# A minibinder at the surface of a bacterial tRNA methyltransferase domain

A tryptophan is the only aromatic residue at this site, a patch of strands, loops and helices that otherwise offers aliphatic, polar and charged side chains. The target is a bacterial tRNA (guanine-N(1)-)-methyltransferase C-terminal domain-containing protein, and its partner is a 66-residue minibinder. All structures and binding effects here are computed, not measured, and may be mistaken.

Target sequence: MTGSANLYLALIHHPVYNKRAEVIASAVSNLDLHDISRAAKTYSAQAFYVVTPLADQRELVRRIVSHWTQGAGASYNPDRRAALEIIRIVSSLDDAVDEISGKGGQGRPVMVVTDARAHPQSISYTELSEMLDSGRPFLLIFGTAWGLTREFIERADFVLAPIMGPTGYNHLSVRSAAAIILDRLLGRER

Starting binder: EWDDNPENYKGLYQVGQYEIRVNKKDEVFVRRDEDYDGDEDVSLERVLSFAKGLKPKKIILEPDLQ

This is the structural model for those sequences.
């Protein structure tokens, strides 16, 4: 492995499930913005797409990012600035795919969804890590709230196997899941 | 006011521990989600700011929130 992959991340705020399996739009979390962008920067992800159809939420994200990249935060926190600069704000997954596809003429990314639920056709971390060696663009897609809808998952090229620990507990925050997955795919054991 | 039938609403949202629903008259309803076990509690101010962004004709809070 060359030490750098052509990997993009997306965090989806709609369509996602609430606890009762109703389709909702979730609000953007400031914790998610900071923690996931810092993880993405740590593992040299190309960009972190924050995806929401809600115009006021996209504007909120722009103001938060601007505070850390251009405002007072940028002067005091250069490491945080570097992380938040990786964030891209779009209205739909298709917009993220279009942006990635156009970058350097690299074409459509391979779309990999994550899900805590088991899926019969999921791929392993080893399989995905090997595919990342190709240099093709990959988009790793995370859901908010109680997860991506079934219809949304069906659009993906692959579903990544869930994180499994030694117990039956499987309720990681998306921030923790992203960090663990990135380390499993791109981390260096010492 | 708060009707549990999702077909009576054109939008369902979650903001921290709060549920938000928009009916077909563009009225926004806010209540505390009693089943919430997510990552982050948010202030009522944050919820009202979110609700305002939906451009409602009015915002109706469950009585406990007033």
């Amino acid at each position: 492995m060359t030490g750098s992959a052509n990997l993009y991340l997306a965090l989806i705020h709609h369509p996602v499930y609430n606890k009762r399996a109703e389709v909702i739009a979730s609000a953007v979390s400031n914790l998610d913005l900071h923690d996931i962008s810092r993880a993405a920067k740590t593992y040299s992800a190309q960009a972190f797409y924050v995806v929401t159809p809600l115009a006021d939420q996209r504007e909120l994200v722009r103001r938060i990012v601007s505070h850390w990249t251009q405002g007072a935060g940028a002067s005091y926190n250069p490491d945080r600035r570097a992380a938040l600069e990786i964030i891209r704000i779009v209205s739909s997954l298709d917009d993220a795919v279009d942006e990635i596809s156009g970058k350097g003429g690299q074409g459509r990314p391979v779309m990999v969804v994550t899900d805590a639920r088991a899926h019969p056709q999921s791929i392993s971390y080893t399989e995905l890590s090997e595919m990342l060696d190709s240099g093709r663009p990959f988009l790793l897609i995370f859901g908010t709230a109680w997860g991506l809808t079934r219809e949304f998952i069906e659009r993906a090229d692959f579903v990544l196997a869930p994180i499994m620990g030694p117990t039956g507990y499987n309720h990681l925050s998306v921030r923790s899941a992203a960090a663990i997955i990135l380390d499993r795919l791109l981390g260096r054991e010492r | 006011e708060w009707d549990d039938n999702p077909e009576n609403y054109k939008g369902l949202y979650q903001v921290g521990q709060y549920e938000i629903r928009v009916n077909k008259k563009d009225e926004v309803f806010v209540r505390r989600d009693e089943d919430y076990d997510g990552d982050e509690d948010v202030s009522l101010e944050r919820v009202l700011s979110f609700a305002k962004g939906l451009k409602p004709k009015k915002i109706i809070l469950e009585p406990d929130l007033q």

In the starting model, the binder's first strand, L12 to V15, forms backbone hydrogen bonds with target A25 and A27. Its helix rests F50 against target A27, L54 and Q57, while an acidic loop reaches target K19 and R175. Each trial mutates the running best and is compared with it. Residues belong to the binder unless marked as the target's.

## Trial 1: G38K

G38 sits in the acidic loop and makes no lasting contact with the target. Lysine here is predicted to be beneficial, and the variant becomes the running best.

K38 lies against target W146, as Q14 and Y36 now do too. D33 gains a salt bridge to target K19, while D39 loses its close packing with target R175. Lysine's long hydrocarbon stem suits an indole ring, and replacing a flexible glycine may also help settle the loop around it.

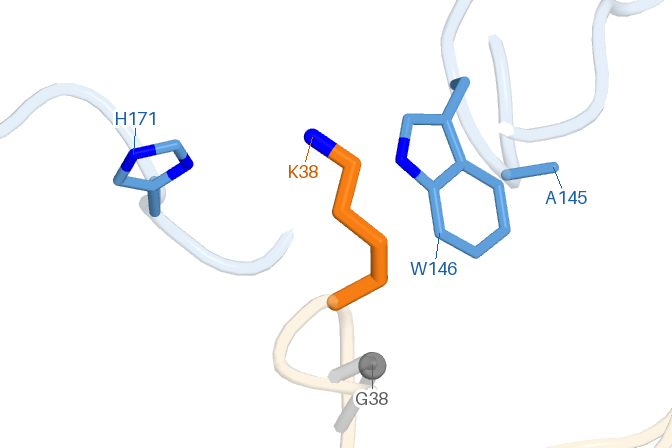
G38K beside target A145, W146 and H171, with the old side chain gray, the new one orange and target residues blue. Dashes in these pictures mark polar contacts in a single prediction; some don't hold up in repeat predictions, and the text doesn't count them.

## Trial 2: P63K

P63 lies in a loop near the C-terminus, clear of the target. The mutation is predicted to be neutral and is not kept. Lysine finds no partner either, which probably explains the indifference.

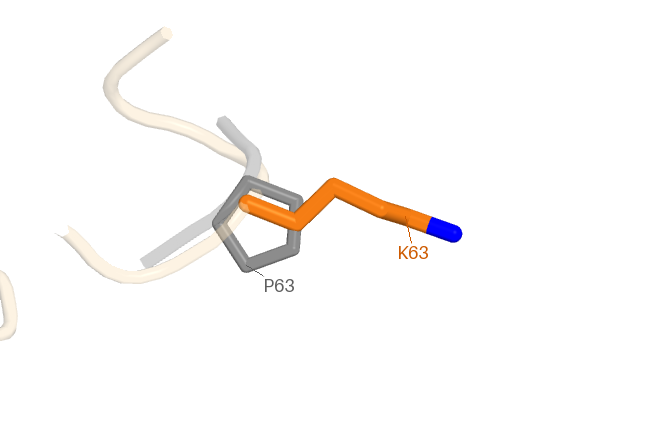
P63K, with no target residue near enough to draw.

## Trial 3: D35Y+V47A+G53S

Neither D35 in the loop nor V47 in the helix has a persistent contact, and G53, farther along the helix, only grazes target D56. The modelled interaction gets stronger, and all three mutations are carried forward.

S53 now rests against target D56, Y35 brushes target K19, and A47 makes no contact. A small polar side chain may fit well beside the aspartate, and both serine and alanine suit a helix better than the residues they replace. The individual contributions cannot be separated.

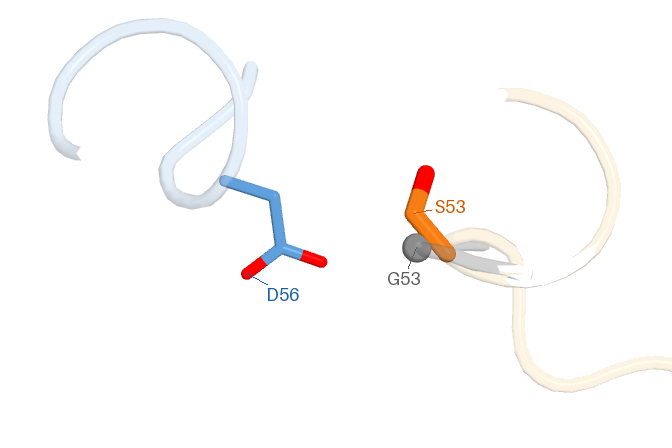
G53S beside target D56.

## Trial 4: R31N+Y36M+R46Y

R31, on the third strand, sits near the like charge of target R20. Y36 leans on target W146, and R46 in the helix lightly touches target V28. Together the mutations are predicted to be deleterious, so the running best stands.

N31 leaves the target, and M36 stays against the tryptophan. Y46 meets target A27 and L60 and hydrogen-bonds to target Q57 and the backbone of target V28. These apparent gains do not explain the outcome, though methionine may be a poorer partner for the indole than tyrosine.

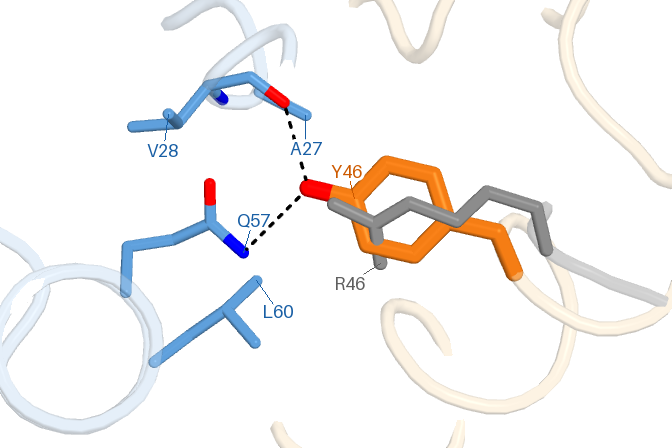
R46Y among target A27, V28, Q57 and L60.

## Trial 5: E40S

The loop residue E40 lies against target L31. With serine, the modelled interaction gets weaker, and the mutation is dropped.

S40 loses the contact, although Q14 picks up target I24. Glutamate's methylene groups probably cover part of the leucine, which serine is too short to reach.

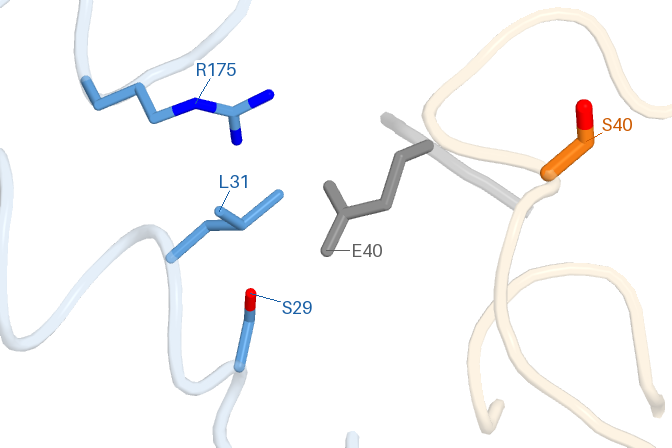
E40S near target S29, L31 and R175.

## Trial 6: Q14Y

Q14, in the first strand, hydrogen-bonds through its backbone to the backbones of target A25 and A27, and it also touches target W146. Tyrosine is predicted to be strongly deleterious and is rejected.

The variant has no reliable docked arrangement, so its contacts cannot be read. A bulky, rigid ring may not fit where glutamine does, and crowding here could disrupt the strand pairing.

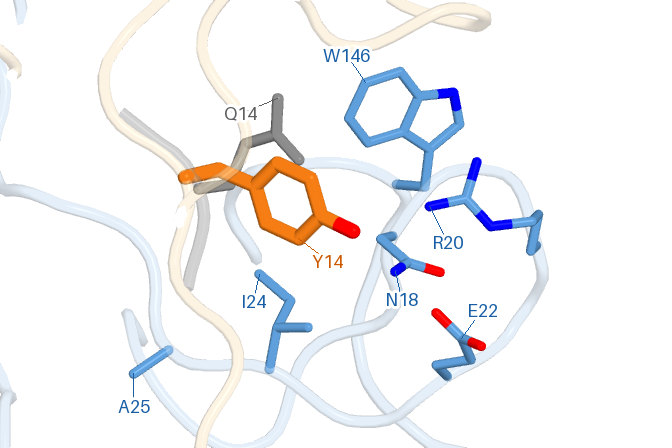
Q14Y laid onto the earlier design's pose, with target N18, R20, E22, I24, A25 and W146.

## Trial 7: R31L+D33A+K38I

R31 neighbors target R20, D33 skims target K19 and W146, and K38 lies against that same tryptophan. The modelled interaction gets much weaker, and none of the mutations is retained.

All three new side chains are out of contact. Q14 also loses target W146, and R21 loses its salt bridge to target E22. Y35 settles against target K19 and D39 against target S173, evidently without compensating. Uncovering the tryptophan is a plausible cause, consistent with the first trial, but K38I is not tested alone.

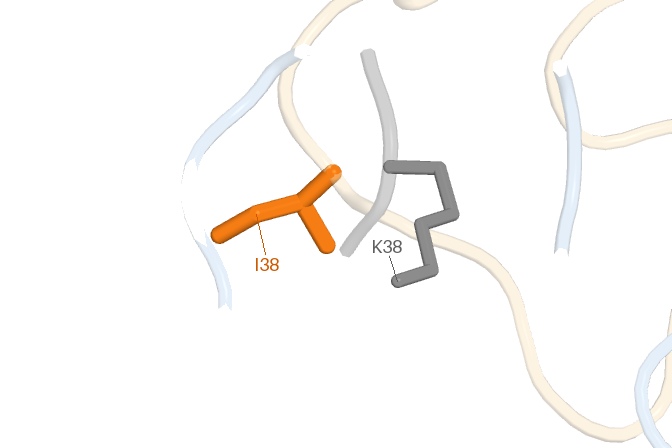
K38I with the old binder laid onto the new pose, and no target residue near enough to draw.

## Trial 8: L12P+E40R+F50H

L12 touches target I24 and forms a backbone hydrogen bond with target A25. E40 covers target L31, and F50 contacts target A27, L54 and Q57. This combination is predicted to be severely deleterious and is discarded.

No dependable pose emerges. Proline lacks an amide hydrogen and distorts strands, arginine reverses a charge, and histidine puts a polar ring on a largely nonpolar patch. Any of these could be responsible.

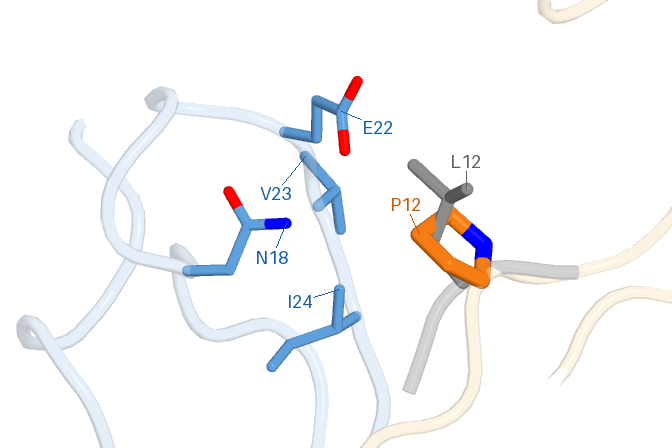
L12P beside target N18, E22, V23 and I24.

## Trial 9: V15L+R46F+S53D

V15 in the first strand touches target A27, R46 grazes target V28, and S53 sits against target D56. The predicted effect is deleterious, leaving the running best unchanged.

L15 and F46 both contact target A27. D53 remains against target D56, now placing one carboxylate beside another. That repulsion is a likely cost, although the larger residues around the alanine may contribute.

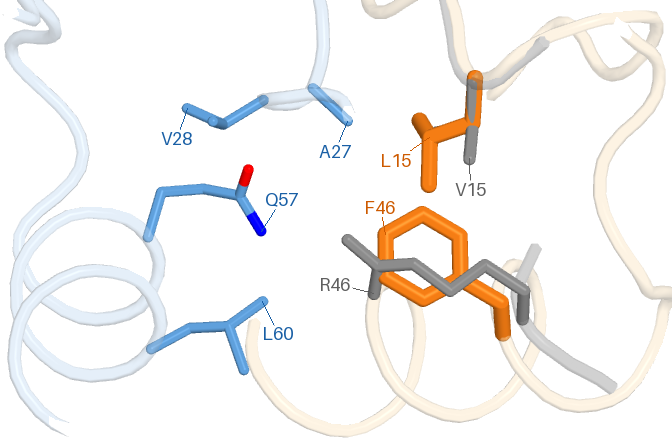
R46F and V15L with target A27, V28, Q57 and L60.

## Trial 10: R21G+E62P+P63K

R21, on the second strand, forms a salt bridge with target E22 but also lies near target R20. E62 and P63 are away from the interface. The set is predicted to be beneficial and becomes the new running best.

None of the new residues contacts the target. Relieving the repulsion between arginines may outweigh the lost salt bridge, or E62P may act on the binder's own fold. P63K was neutral alone, which points toward the other two without deciding between them.

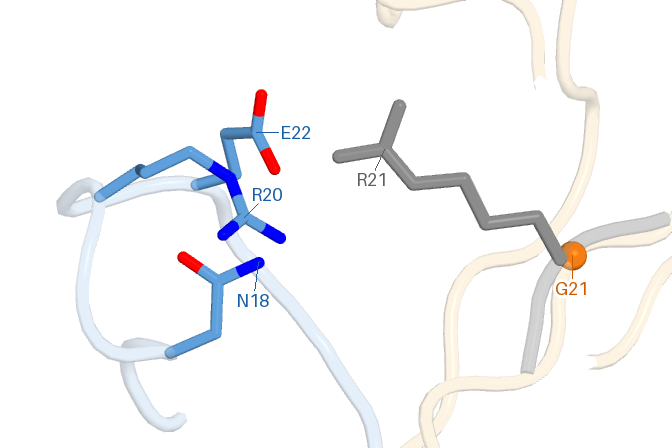
R21G near target N18, R20 and E22.

## Trial 11: Y35M+D39N+R46W

Y35 brushes target K19. D39 forms a salt bridge with target R175 while lying near the like charge of target D32, and R46 hydrogen-bonds to the backbone of target V28. The modelled interaction is essentially unchanged, and the mutations are not adopted.

M35 is out of contact, N39 hydrogen-bonds to target D32 and R175, and W46 meets target L60. E40 gains a salt bridge to target R175. Asparagine appears to give up both an attraction and a repulsion, and the various gains and losses may cancel.

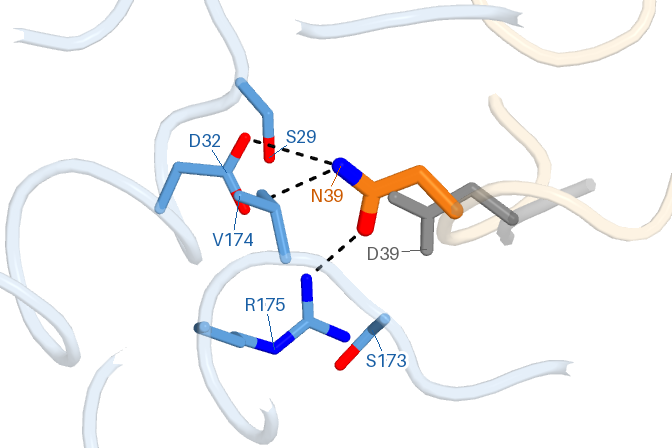
D39N among target S29, D32, S173, V174 and R175.

## Trial 12: V15T

V15 rests against target A27. Threonine is predicted to be neutral, so valine stays.

T15 touches the alanine only lightly, and Q14 gains contact with target I24. Both valine and threonine are beta-branched and favor strands, so the substitution probably preserves the backbone geometry.

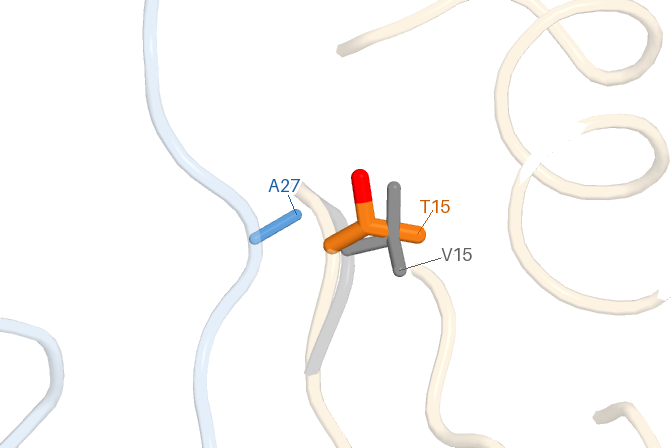
V15T beside target A27.

## Trial 13: P6Y+F50Q+S53R

P6, in the N-terminal loop, touches target E22. F50 covers target A27, L54 and Q57, and S53 adjoins target D56. The modelled interaction becomes far weaker, and the variant is set aside.

Its placement on the target is too uncertain to interpret. As in trial 8, a polar replacement for F50 accompanies the collapse, suggesting that the phenyl ring matters. The added bulk at positions 6 and 53 could also be to blame.

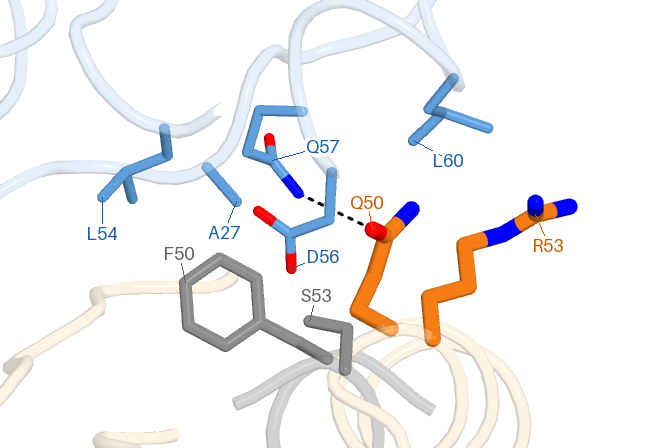
F50Q and S53R with target A27, L54, D56, Q57 and L60.

## Trial 14: D39P

In the loop, D39 pairs with target R175 and lies close to target D32. Proline is predicted to be strongly deleterious and is not carried forward.

P39 makes only glancing contact with the arginine, while K38 gains a hydrogen bond to the backbone of target A145. Since asparagine was tolerated in trial 11, lost charge alone is an unlikely explanation. Proline also removes side-chain hydrogen bonding and constrains the loop.

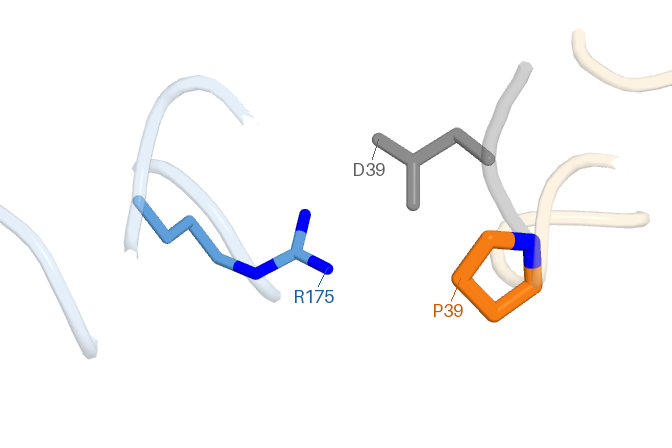
D39P beside target R175.

## Trial 15: R46Q

From the helix, R46 donates a hydrogen bond to the backbone of target V28. The predicted effect of glutamine is neutral, and the running best remains.

Q46 has no persistent contact, which suggests that the hydrogen bond contributes little.

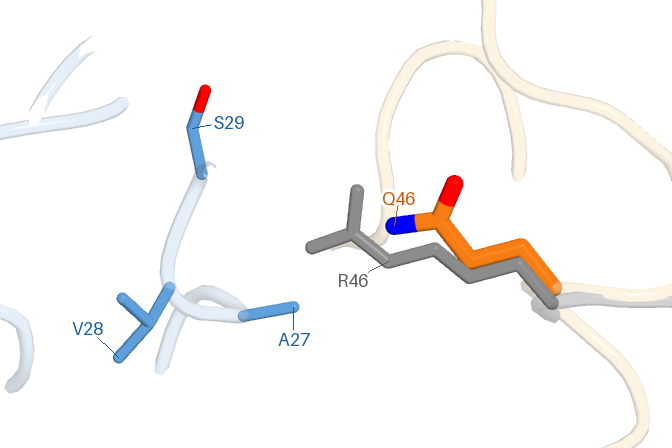
R46Q near target A27, V28 and S29.

## The final design: R21G+D35Y+G38K+V47A+G53S+E62P+P63K

The best design overall comes from trial 10 and includes the mutations of trials 1 and 3. Its modelled interaction is much stronger than that of the starting binder, and its interface is predicted with confidence.

Final binder: EWDDNPENYKGLYQVGQYEIGVNKKDEVFVRRDEYYDKDEDVSLERALSFAKSLKPKKIILPKDLQ

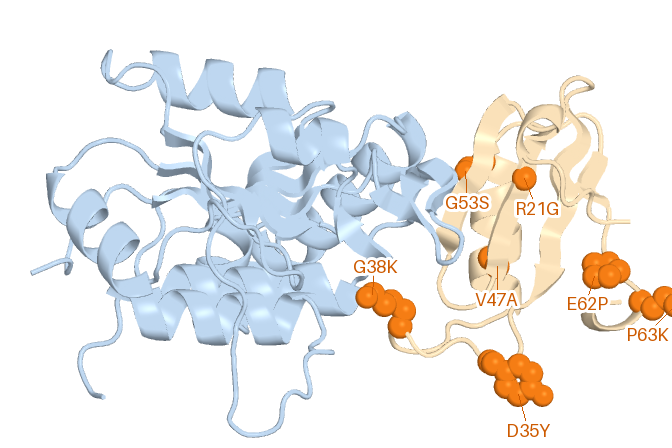
The final complex, with the target pale blue, the binder pale orange and side chains that differ from the start as orange spheres.

## What this target wants from a binder

The predictions favor an intact strand from L12 to V15, paired with the backbone at target A25 and A27. Position 14 suits glutamine far better than tyrosine, and position 15 accepts valine or threonine. Beside this strand, they favor a nonpolar ring at position 50 over target A27 and L54, and perhaps a small, uncharged residue at position 53, although both inferences rest on combined mutations.

In the loop, the models favor surrounding target W146 with K38, Y36 and Q14. Position 39 appears to need a hydrogen-bonding partner for target R175, and position 40 a side chain long enough to reach target L31. Position 46 can lose its contact at little predicted cost, and extra contacts there bring no evident gain.

The predictions argue against proline in the paired strand or at position 39, polar replacements for F50, and probably an acid facing target D56 or an arginine at position 21, close to target R20.